# Mutating a minibinder against the NikR nickel-binding domain

The target is a Fervidicoccus protein containing the C-terminal nickel-binding domain of the transcription factor NikR: MYVAQMKWKTSEGNVAGALLIHYNHEVRGLEEKLTDTQHDFLDVIVSSLHVHLTKEECMLVVVVKGDVKRIRELVDEISKLRGIKSWQFSSVNLVT

The starting design is a 63-residue minibinder: RPIRVDVYVDGDTAVLFFNDGRIYEAEVSWPSRNTLRLDARLVRPGPDPADDEIVIEIRLPPQ

Predicted structure:
């Protein structure tokens, strides 16, 4: 059970947060698909940090700000990719 | 456009490449089993002023 999934279902409006993705560098095409997916969501992406930990292990941190429904779509797209070992989303509500 | 950073870890050190041309060299440490820490110092500036030193901490989720 993902704590981040529970927060997503109960939240509407604008949030800021970080999506942390641990994945297998060996999967052919995975990094390309991750990059392509981020390009589709530039409207909510503030920054990204791509960490090459080992030959097999990479970690991608995507900092987001915007509509929670759009951010949920981004995470759903990434979670469907083969080679994702785990992910976590942490957020804060933006004060309006 | 979003800021993008590519980080390459090699033992106790790392190199960080920013998409505006900045390059940092960093000391790598693990303050806890779930926390990665990079203490970075600017070694190549970009077009805009930037801090000479930055710290990045990433807290991994518990398994």
């Amino acid at each position: 059970m993902y704590v981040a999934q529970m927060k997503w279902k109960t939240s509407e409006g604008n949030v800021a947060g970080a999506l942390l993705i641990h994945y297998n560098h060996e999967v052919r095409g995975l990094e390309e698909k991750l990059t392509d997916t981020q390009h589709d969501f530039l409207d909510v992406i503030v920054s990204s940090l791509h960490v090459h930990l080992t030959k097999e292990e990479c970690m991608l941190v995507v900092v987001v700000k915007g509509d929670v429904k759009r951010i949920r779509e981004l995470v759903d797209e990434i979670s469907k990719l083969r080679g994702i070992k785990s992910w976590q989303f942490s957020s804060v509500n933006l004060v309006t | 456009r979003p800021i993008r950073v590519d980080v390459y870890v090699d033992g106790d050190t790392a190199v960080l490449f920013f998409n505006d041309g900045r390059i940092y060299e960093a000391e790598v440490s693990w303050p806890s089993r779930n926390t990665l820490r990079l203490d970075a110092r600017l070694v190549r500036p970009g077009p805009d002023p930037a801090d000479d030193e930055i710290v990045i901490e990433i807290r991994l989720p518990p398994q």

The site centres on the target strand running from Val46 to His52. The binder's first strand pairs with it through backbone hydrogen bonds from Ile3, Val5, Val7 and Val9. The binder's fifth strand and tail lie across the neighbouring surface, which includes target Leu20, Leu49, Met59, Val61 and Gln88.

All structures and binding effects here are computed predictions, not experimental measurements. Each variant mutates the binder and is compared with the parent sequence, meaning the best design so far.

## Proline 2 to lysine and valine 7 to glutamate

This variant ranks far lower than the starting design. In the parent, Pro2 rests on target Leu42 and Ile45, and Val7 on target Leu49 and Val51. The variant cannot be placed reliably on the target, plausibly because both mutations bring a charge to a hydrophobic surface.

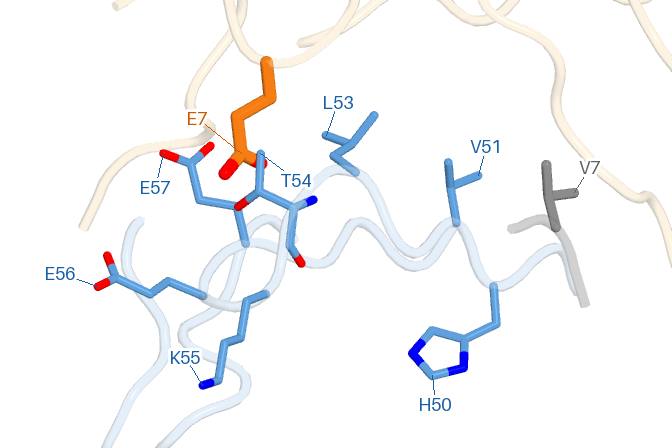
Valine 7 to glutamate, overlaid on the parent's pose near target His50, Val51 and Leu53, with the old side chain gray, the new one orange and target residues blue. In every panel, a dashed line is a polar contact in that particular model; the text follows the consensus of the predictions, so the two can differ.

## Valine 5 to methionine and proline 61 to lysine

The pair is predicted to be harmful. Binder Val5 normally sits mid-strand against target Leu49, while Pro61 in the tail meets target Gln88. No dependable pose emerges. Methionine gives up valine's strand-favouring branched shape and lysine loosens the tail, so either could contribute.

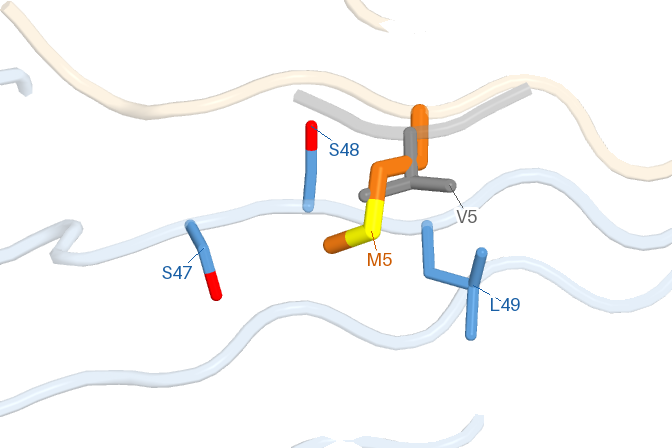
Valine 5 to methionine, beside target Ser47, Ser48 and Leu49.

## Aspartate 6 to glutamine and proline 61 to alanine

These mutations are predicted to be harmless, but bring no gain and are not kept. Binder Asp6 only grazes target His50 and His52, whereas the longer glutamine lies against the first and hydrogen-bonds to the second. In the tail, Ala61 trades packing on target Gln88 for a backbone hydrogen bond to it. Extra hydrogen bonds need not improve a design.

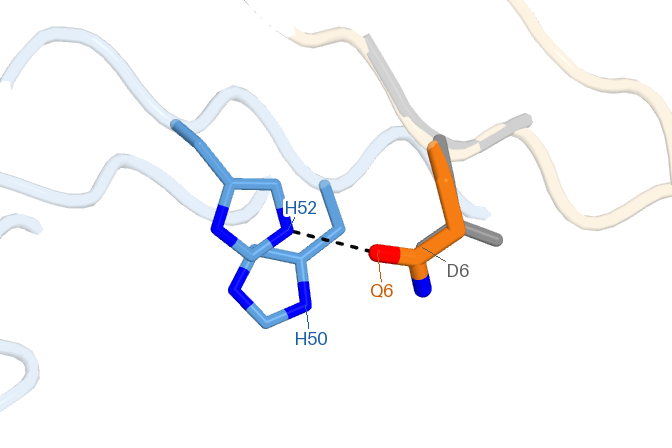
Aspartate 6 to glutamine, with target His50 and His52.

## Arginine 4 to phenylalanine and tyrosine 8 to tryptophan

The result is a large predicted gain, and this variant becomes the parent sequence. On the binder's first strand, Arg4 hardly reaches target Ser48, but Phe4 settles against target Gln38, Leu42 and Ser48. Binder Trp8 keeps tyrosine's contact with target His52, using a broader ring. The new packing suggests that Phe4 matters, although neither mutation is tested alone.

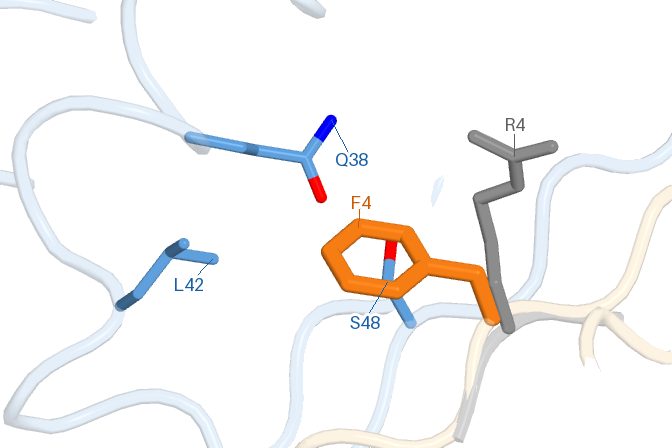
Arginine 4 to phenylalanine, among target Gln38, Leu42 and Ser48.

## Aspartate 6 to asparagine and tryptophan 8 to leucine

This combination ranks lower. Binder Asn6 stays as marginal to target His50 and His52 as aspartate is, and Leu8 still touches target His52. A flat aromatic ring may suit that histidine better than leucine does, though removing the charge at position 6 could also count.

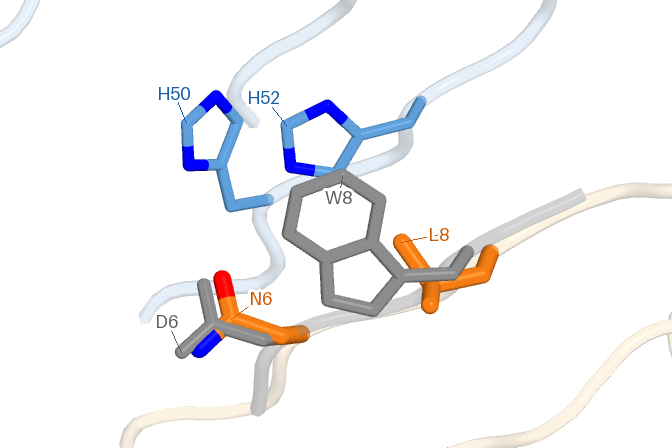
Aspartate 6 to asparagine and tryptophan 8 to leucine, opposite target His50 and His52.

## Phenylalanine 4 to lysine and valine 9 to serine

Here the predicted loss is large. In the parent, Phe4 covers target Gln38, Leu42 and Ser48, and Val9 lies against target His52 and Leu53. The variant has no convincing placement, perhaps because it loses hydrophobic packing near both ends of the paired strand.

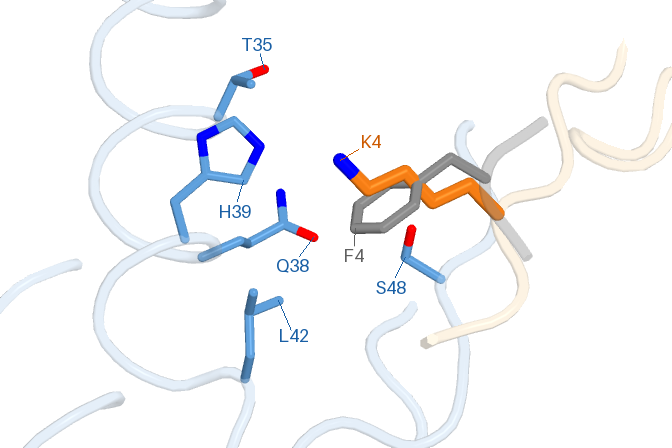
Phenylalanine 4 to lysine, near target Gln38, His39, Leu42 and Ser48.

## Isoleucine 3 to leucine and valine 9 to leucine

The double leucine variant ranks lower. Both positions keep their backbone hydrogen bonds, but Leu3 loses packing with target Ser47, and Leu9 with target His52 and Leu53. Binder Ile58 also comes off target Met59. Being hydrophobic seems insufficient here: side chains that branch next to the backbone, at the beta carbon, may fit better.

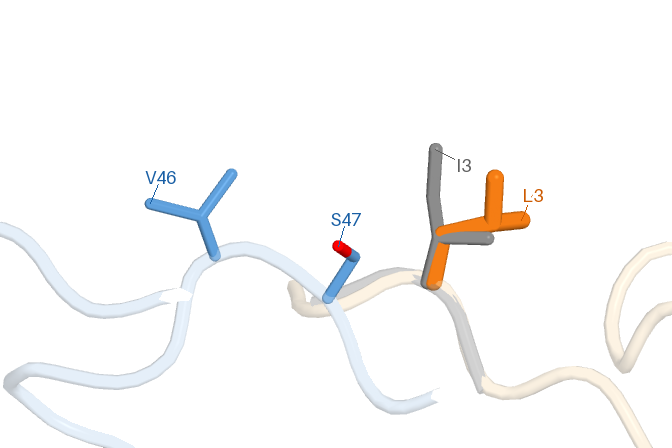
Isoleucine 3 to leucine, alongside target Val46 and Ser47.

## Proline 2 to arginine, valine 9 to isoleucine and leucine 36 to alanine

Together these are predicted to be very harmful. The parent's Pro2 contacts target Ile45, its Val9 contacts target His52 and Leu53, and its Leu36, on the fourth strand, skims target Val51 and Leu53. With no trustworthy pose, the effects of added charge, added bulk and a possible cavity cannot be separated.

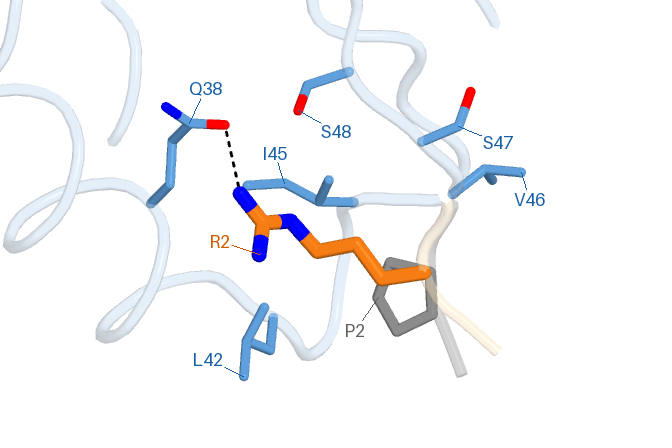
Proline 2 to arginine, near target Leu42, Ile45 and Val46.

## Glutamate 53 to arginine, arginine 59 to lysine and leucine 60 to isoleucine

This variant ranks higher, and all three mutations carry forward. Binder Ile60 keeps leucine's contact with target Met59 and adds target His22, while neighbouring Pro61 gains packing and a backbone hydrogen bond with target Ser86. Both before and after, binder position 53 has no stable target contact and position 59 only brushes target Leu20. A better-seated tail is a reasonable explanation, but the credit belongs to the set.

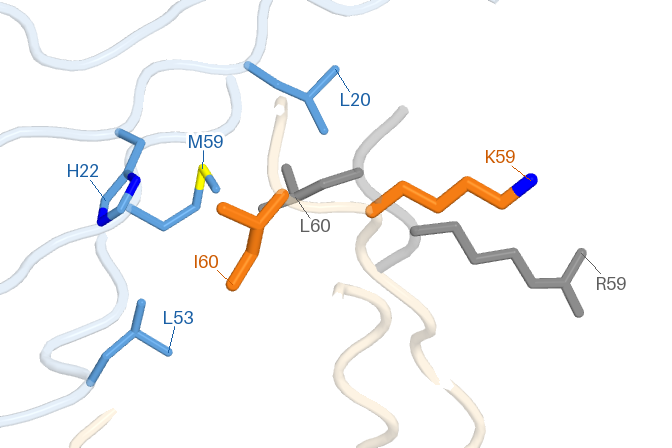
Leucine 60 to isoleucine and arginine 59 to lysine, with target Leu20, His22, Leu53 and Met59.

## Valine 5 to isoleucine, valine 7 to alanine and leucine 36 to phenylalanine

The ranking is essentially unchanged, so the parent sequence stays. Binder Ile5 and Ala7 preserve the strand pairing and still touch target Leu49 and Val51, respectively. Binder Phe36 now presses on target Val51, Leu53 and Met59, possibly compensating for the smaller residue at 7. Elsewhere, contacts are traded: binder Val9 and Ile58 gain packing, while Ile3, Ile60 and Pro61 lose some.

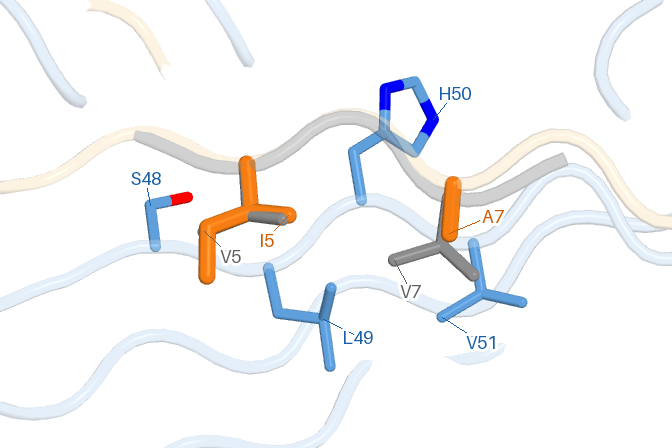
Valine 7 to alanine and valine 5 to isoleucine, along target Ser48 to Val51.

## Isoleucine 3 to threonine, valine 7 to leucine and isoleucine 58 to phenylalanine

A large predicted loss follows. In the parent, Ile3 meets target Ser47, Val7 meets target Val51, and Ile58 meets target Met59 and Val61. The variant's pose is unresolved. The larger residues at 7 and 58 may crowd the interface, and threonine makes position 3 more polar.

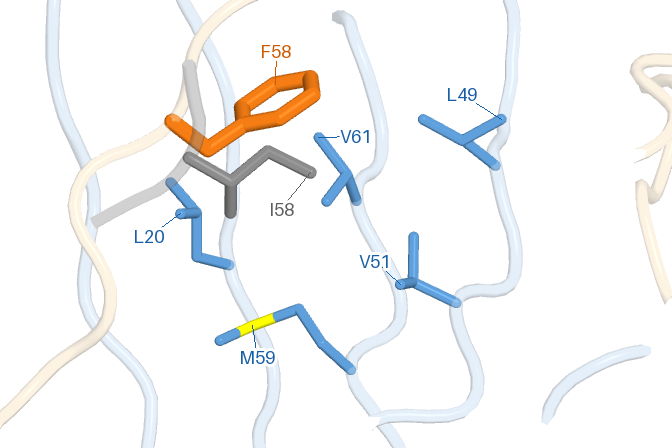
Isoleucine 58 to phenylalanine, among target Leu20, Leu49, Val51, Met59 and Val61.

## Phenylalanine 4 to alanine and leucine 36 to alanine

The two alanines rank far lower and leave no reliable pose. One removes the ring that covers target Leu42 and Ser48. The other shortens a residue that only skims target Val51 and Leu53 but may support the binder's fold. Both variants that replace Phe4 fare badly, but so do both containing Ala36, so the cause remains open.

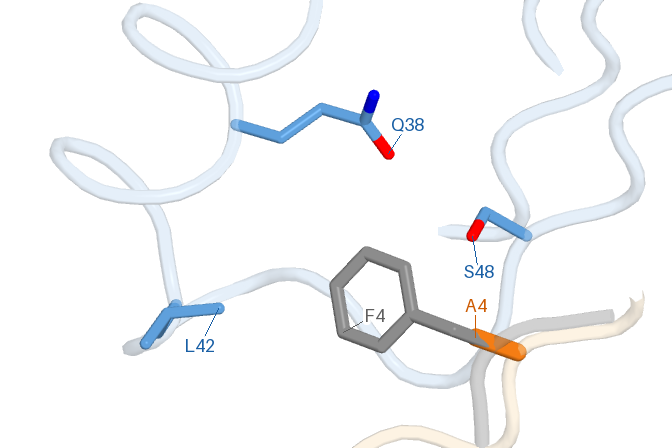
Phenylalanine 4 to alanine, facing target Gln38, Leu42 and Ser48.

## Isoleucine 60 to glutamine and glutamine 63 to aspartate

These tail mutations are predicted to be harmful. Binder Gln60 touches target Leu20 in place of His22 and Met59, and binder Pro61 loses its hold on target Leu20 and Ser86. The parent's Gln63 lies against target Lys85, yet Asp63 makes no lasting contact despite its complementary charge. An opposite charge on a chain end does not guarantee a salt bridge.

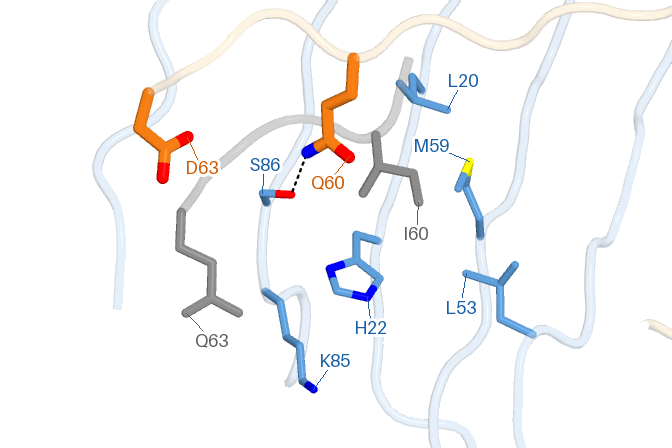
Isoleucine 60 to glutamine and glutamine 63 to aspartate, near target Leu20, His22, Met59, Lys85 and Ser86.

## Isoleucine 56 to phenylalanine and proline 61 to tyrosine

This variant ranks lower. Binder Phe56, on the fifth strand, retains the contact with target Leu49. The parent's Pro61 nestles among target Leu20, Met59, Ser86, Trp87 and Gln88, whereas Tyr61 packs and hydrogen-bonds only with Gln88. Binder Ile60 also leaves target His22, suggesting that the large ring displaces the tail.

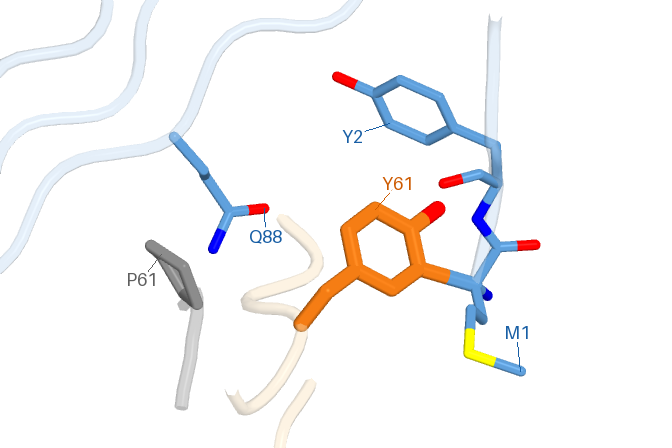
Proline 61 to tyrosine near target Met1, Tyr2 and Gln88, with the parent overlaid on the variant's pose.

## Valine 7 to serine, lysine 59 to arginine and proline 61 to tyrosine

The predicted loss is severe, and the variant cannot be positioned with confidence. Serine puts a hydroxyl where binder Val7 meets hydrophobic target Val51, and tyrosine again replaces the well-enclosed Pro61. Both look likelier causes than restoring arginine at binder position 59, which scarcely reaches target Leu20.

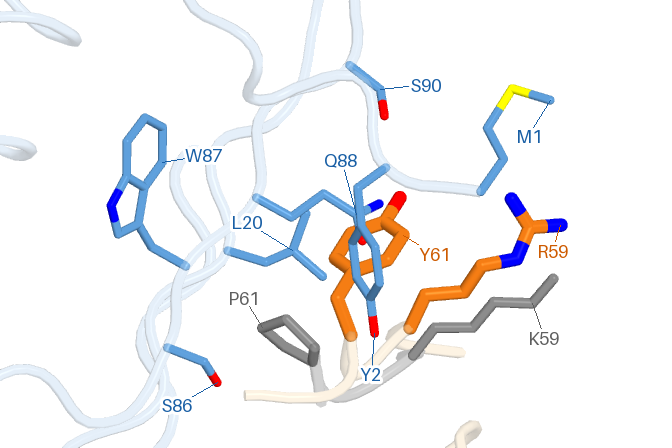
Proline 61 to tyrosine and lysine 59 to arginine, overlaid on the parent's pose near target Leu20 and Ser86 to Gln88.

## Leucine 36 to isoleucine and aspartate 51 to proline

This pair is predicted to be helpful and joins the parent sequence. Binder Leu36 grazes target Val51 and Leu53, while Ile36 grazes only the latter. Binder position 51, in a loop, has no steady target contact either way, and Pro2 loses a contact with target Leu42. The contacts do not explain the gain; a stiffer loop or a more stable fourth strand is possible.

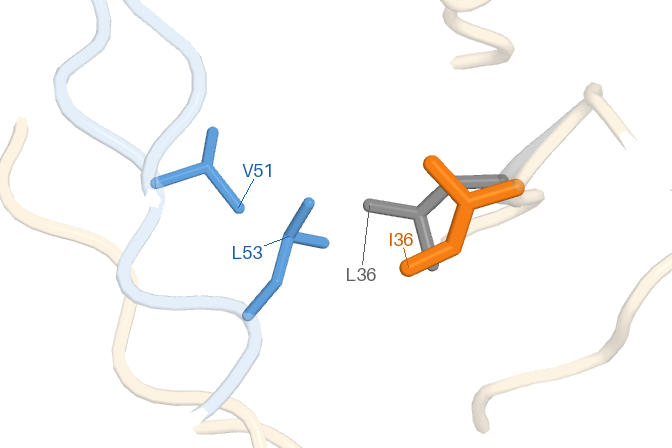
Leucine 36 to isoleucine, beside target Val51 and Leu53.

## Valine 5 to glutamate and valine 7 to alanine

The variant ranks far lower and yields no credible pose. The parent's two valines cover target Leu49 and Val51 in the middle of the strand pairing. Ala7 is tolerated in the earlier variant with Ile5 and Phe36, so a charge against target Leu49 is the stronger suspect, although alanine now lacks those larger companions.

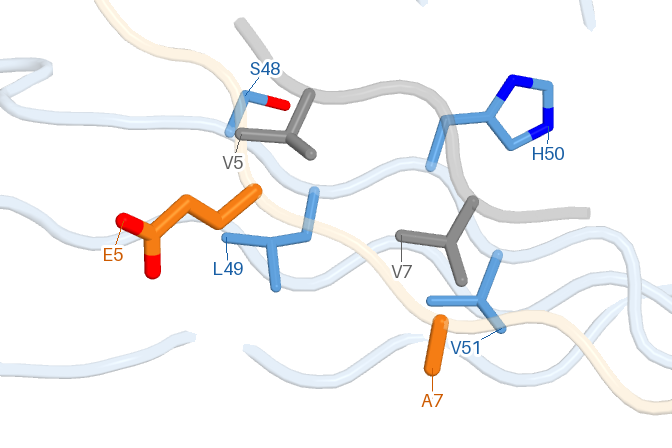
Valine 7 to alanine and valine 5 to glutamate, overlaid on the parent's pose along target Ser48 to Val51.

## Isoleucine 3 to valine and glutamine 63 to methionine

These mutations produce a large predicted loss. Binder Val3 keeps its backbone hydrogen bonds to target Val46 and Ser48 but, like leucine earlier, loses the packing on target Ser47. Binder Met63 leaves target Lys85 and merely brushes target His22. Binder Ile60 and Pro61 also lose target His22 and Met59, respectively, so both ends of the binder appear less well seated.

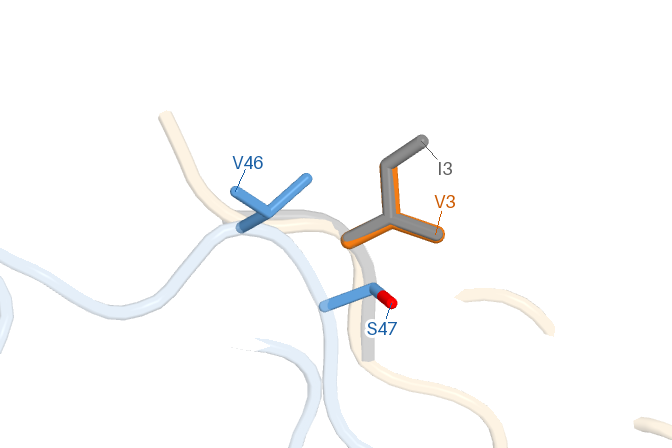
Isoleucine 3 to valine, next to target Val46 and Ser47.

## Isoleucine 56 to lysine and isoleucine 58 to threonine

This combination is predicted to be strongly harmful. In the parent's fifth strand, Ile56 lies on target Leu49 and Ile58 on target Val61. No reliable complex is modelled, which fits the idea that charged and polar side chains are poor cover for this hydrophobic patch.

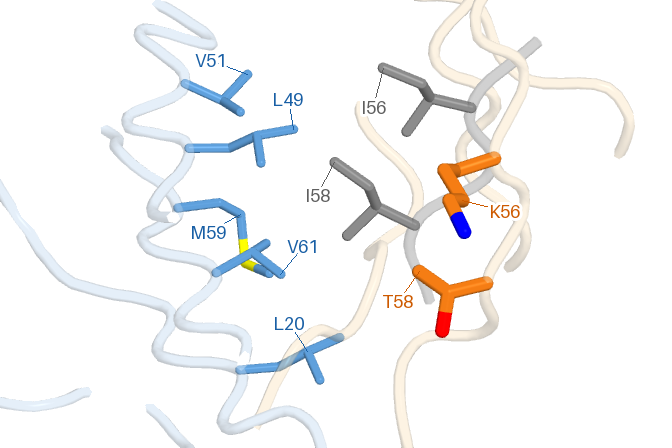
Isoleucine 58 to threonine and isoleucine 56 to lysine, overlaid on the parent's pose near target Leu49, Met59 and Val61.

## The best design and what the predictions favor

The best design is the variant that adds leucine 36 to isoleucine and aspartate 51 to proline: RPIFVDVWVDGDTAVLFFNDGRIYEAEVSWPSRNTIRLDARLVRPGPDPAPDRIVIEIKIPPQ

It also inherits Phe4, Trp8, Arg53, Lys59 and Ile60. It ranks far higher than the start, and its interface is predicted with confidence.

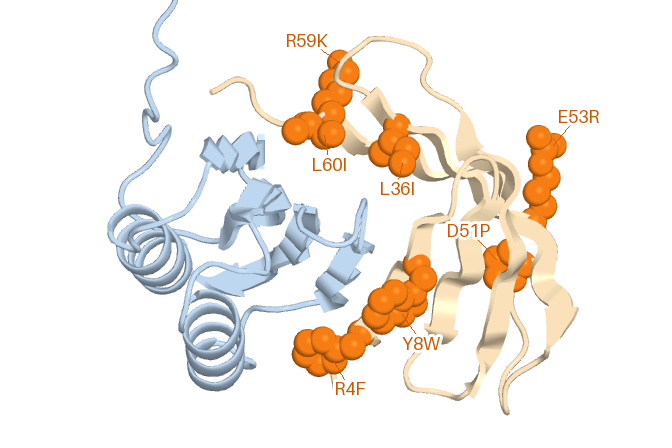
The final complex, with the target pale blue, the binder pale orange and side chains that differ from the start as orange spheres.

The predictions favor a binder strand that pairs with target Val46 to His52 and carries beta-branched hydrophobic residues: isoleucine at 3 and valine at 5, 7 and 9. On that strand's other face they favor aromatics, with Phe4 against target Leu42 and Ser48, and Trp8 against target His52.

Beside the pairing, they favor Ile56 and Ile58 over target Leu49 and Val61. In the tail, Ile60 meets target His22 and Met59, compact Pro61 fits between target Leu20, Met59 and Ser86 to Gln88, and Gln63 rests on target Lys85. Binder Ile36 and Pro51 are favored as a pair despite little direct contact.

Because the mutations come in groups, rules for single positions are inferences. Still, the predictions argue against charged or polar replacements at the hydrophobic contacts, removal of the rings at binder positions 4 and 8, and bulky aromatics at 58 or 61. Even conservative swaps at 3 and 9 appear only in variants that rank lower.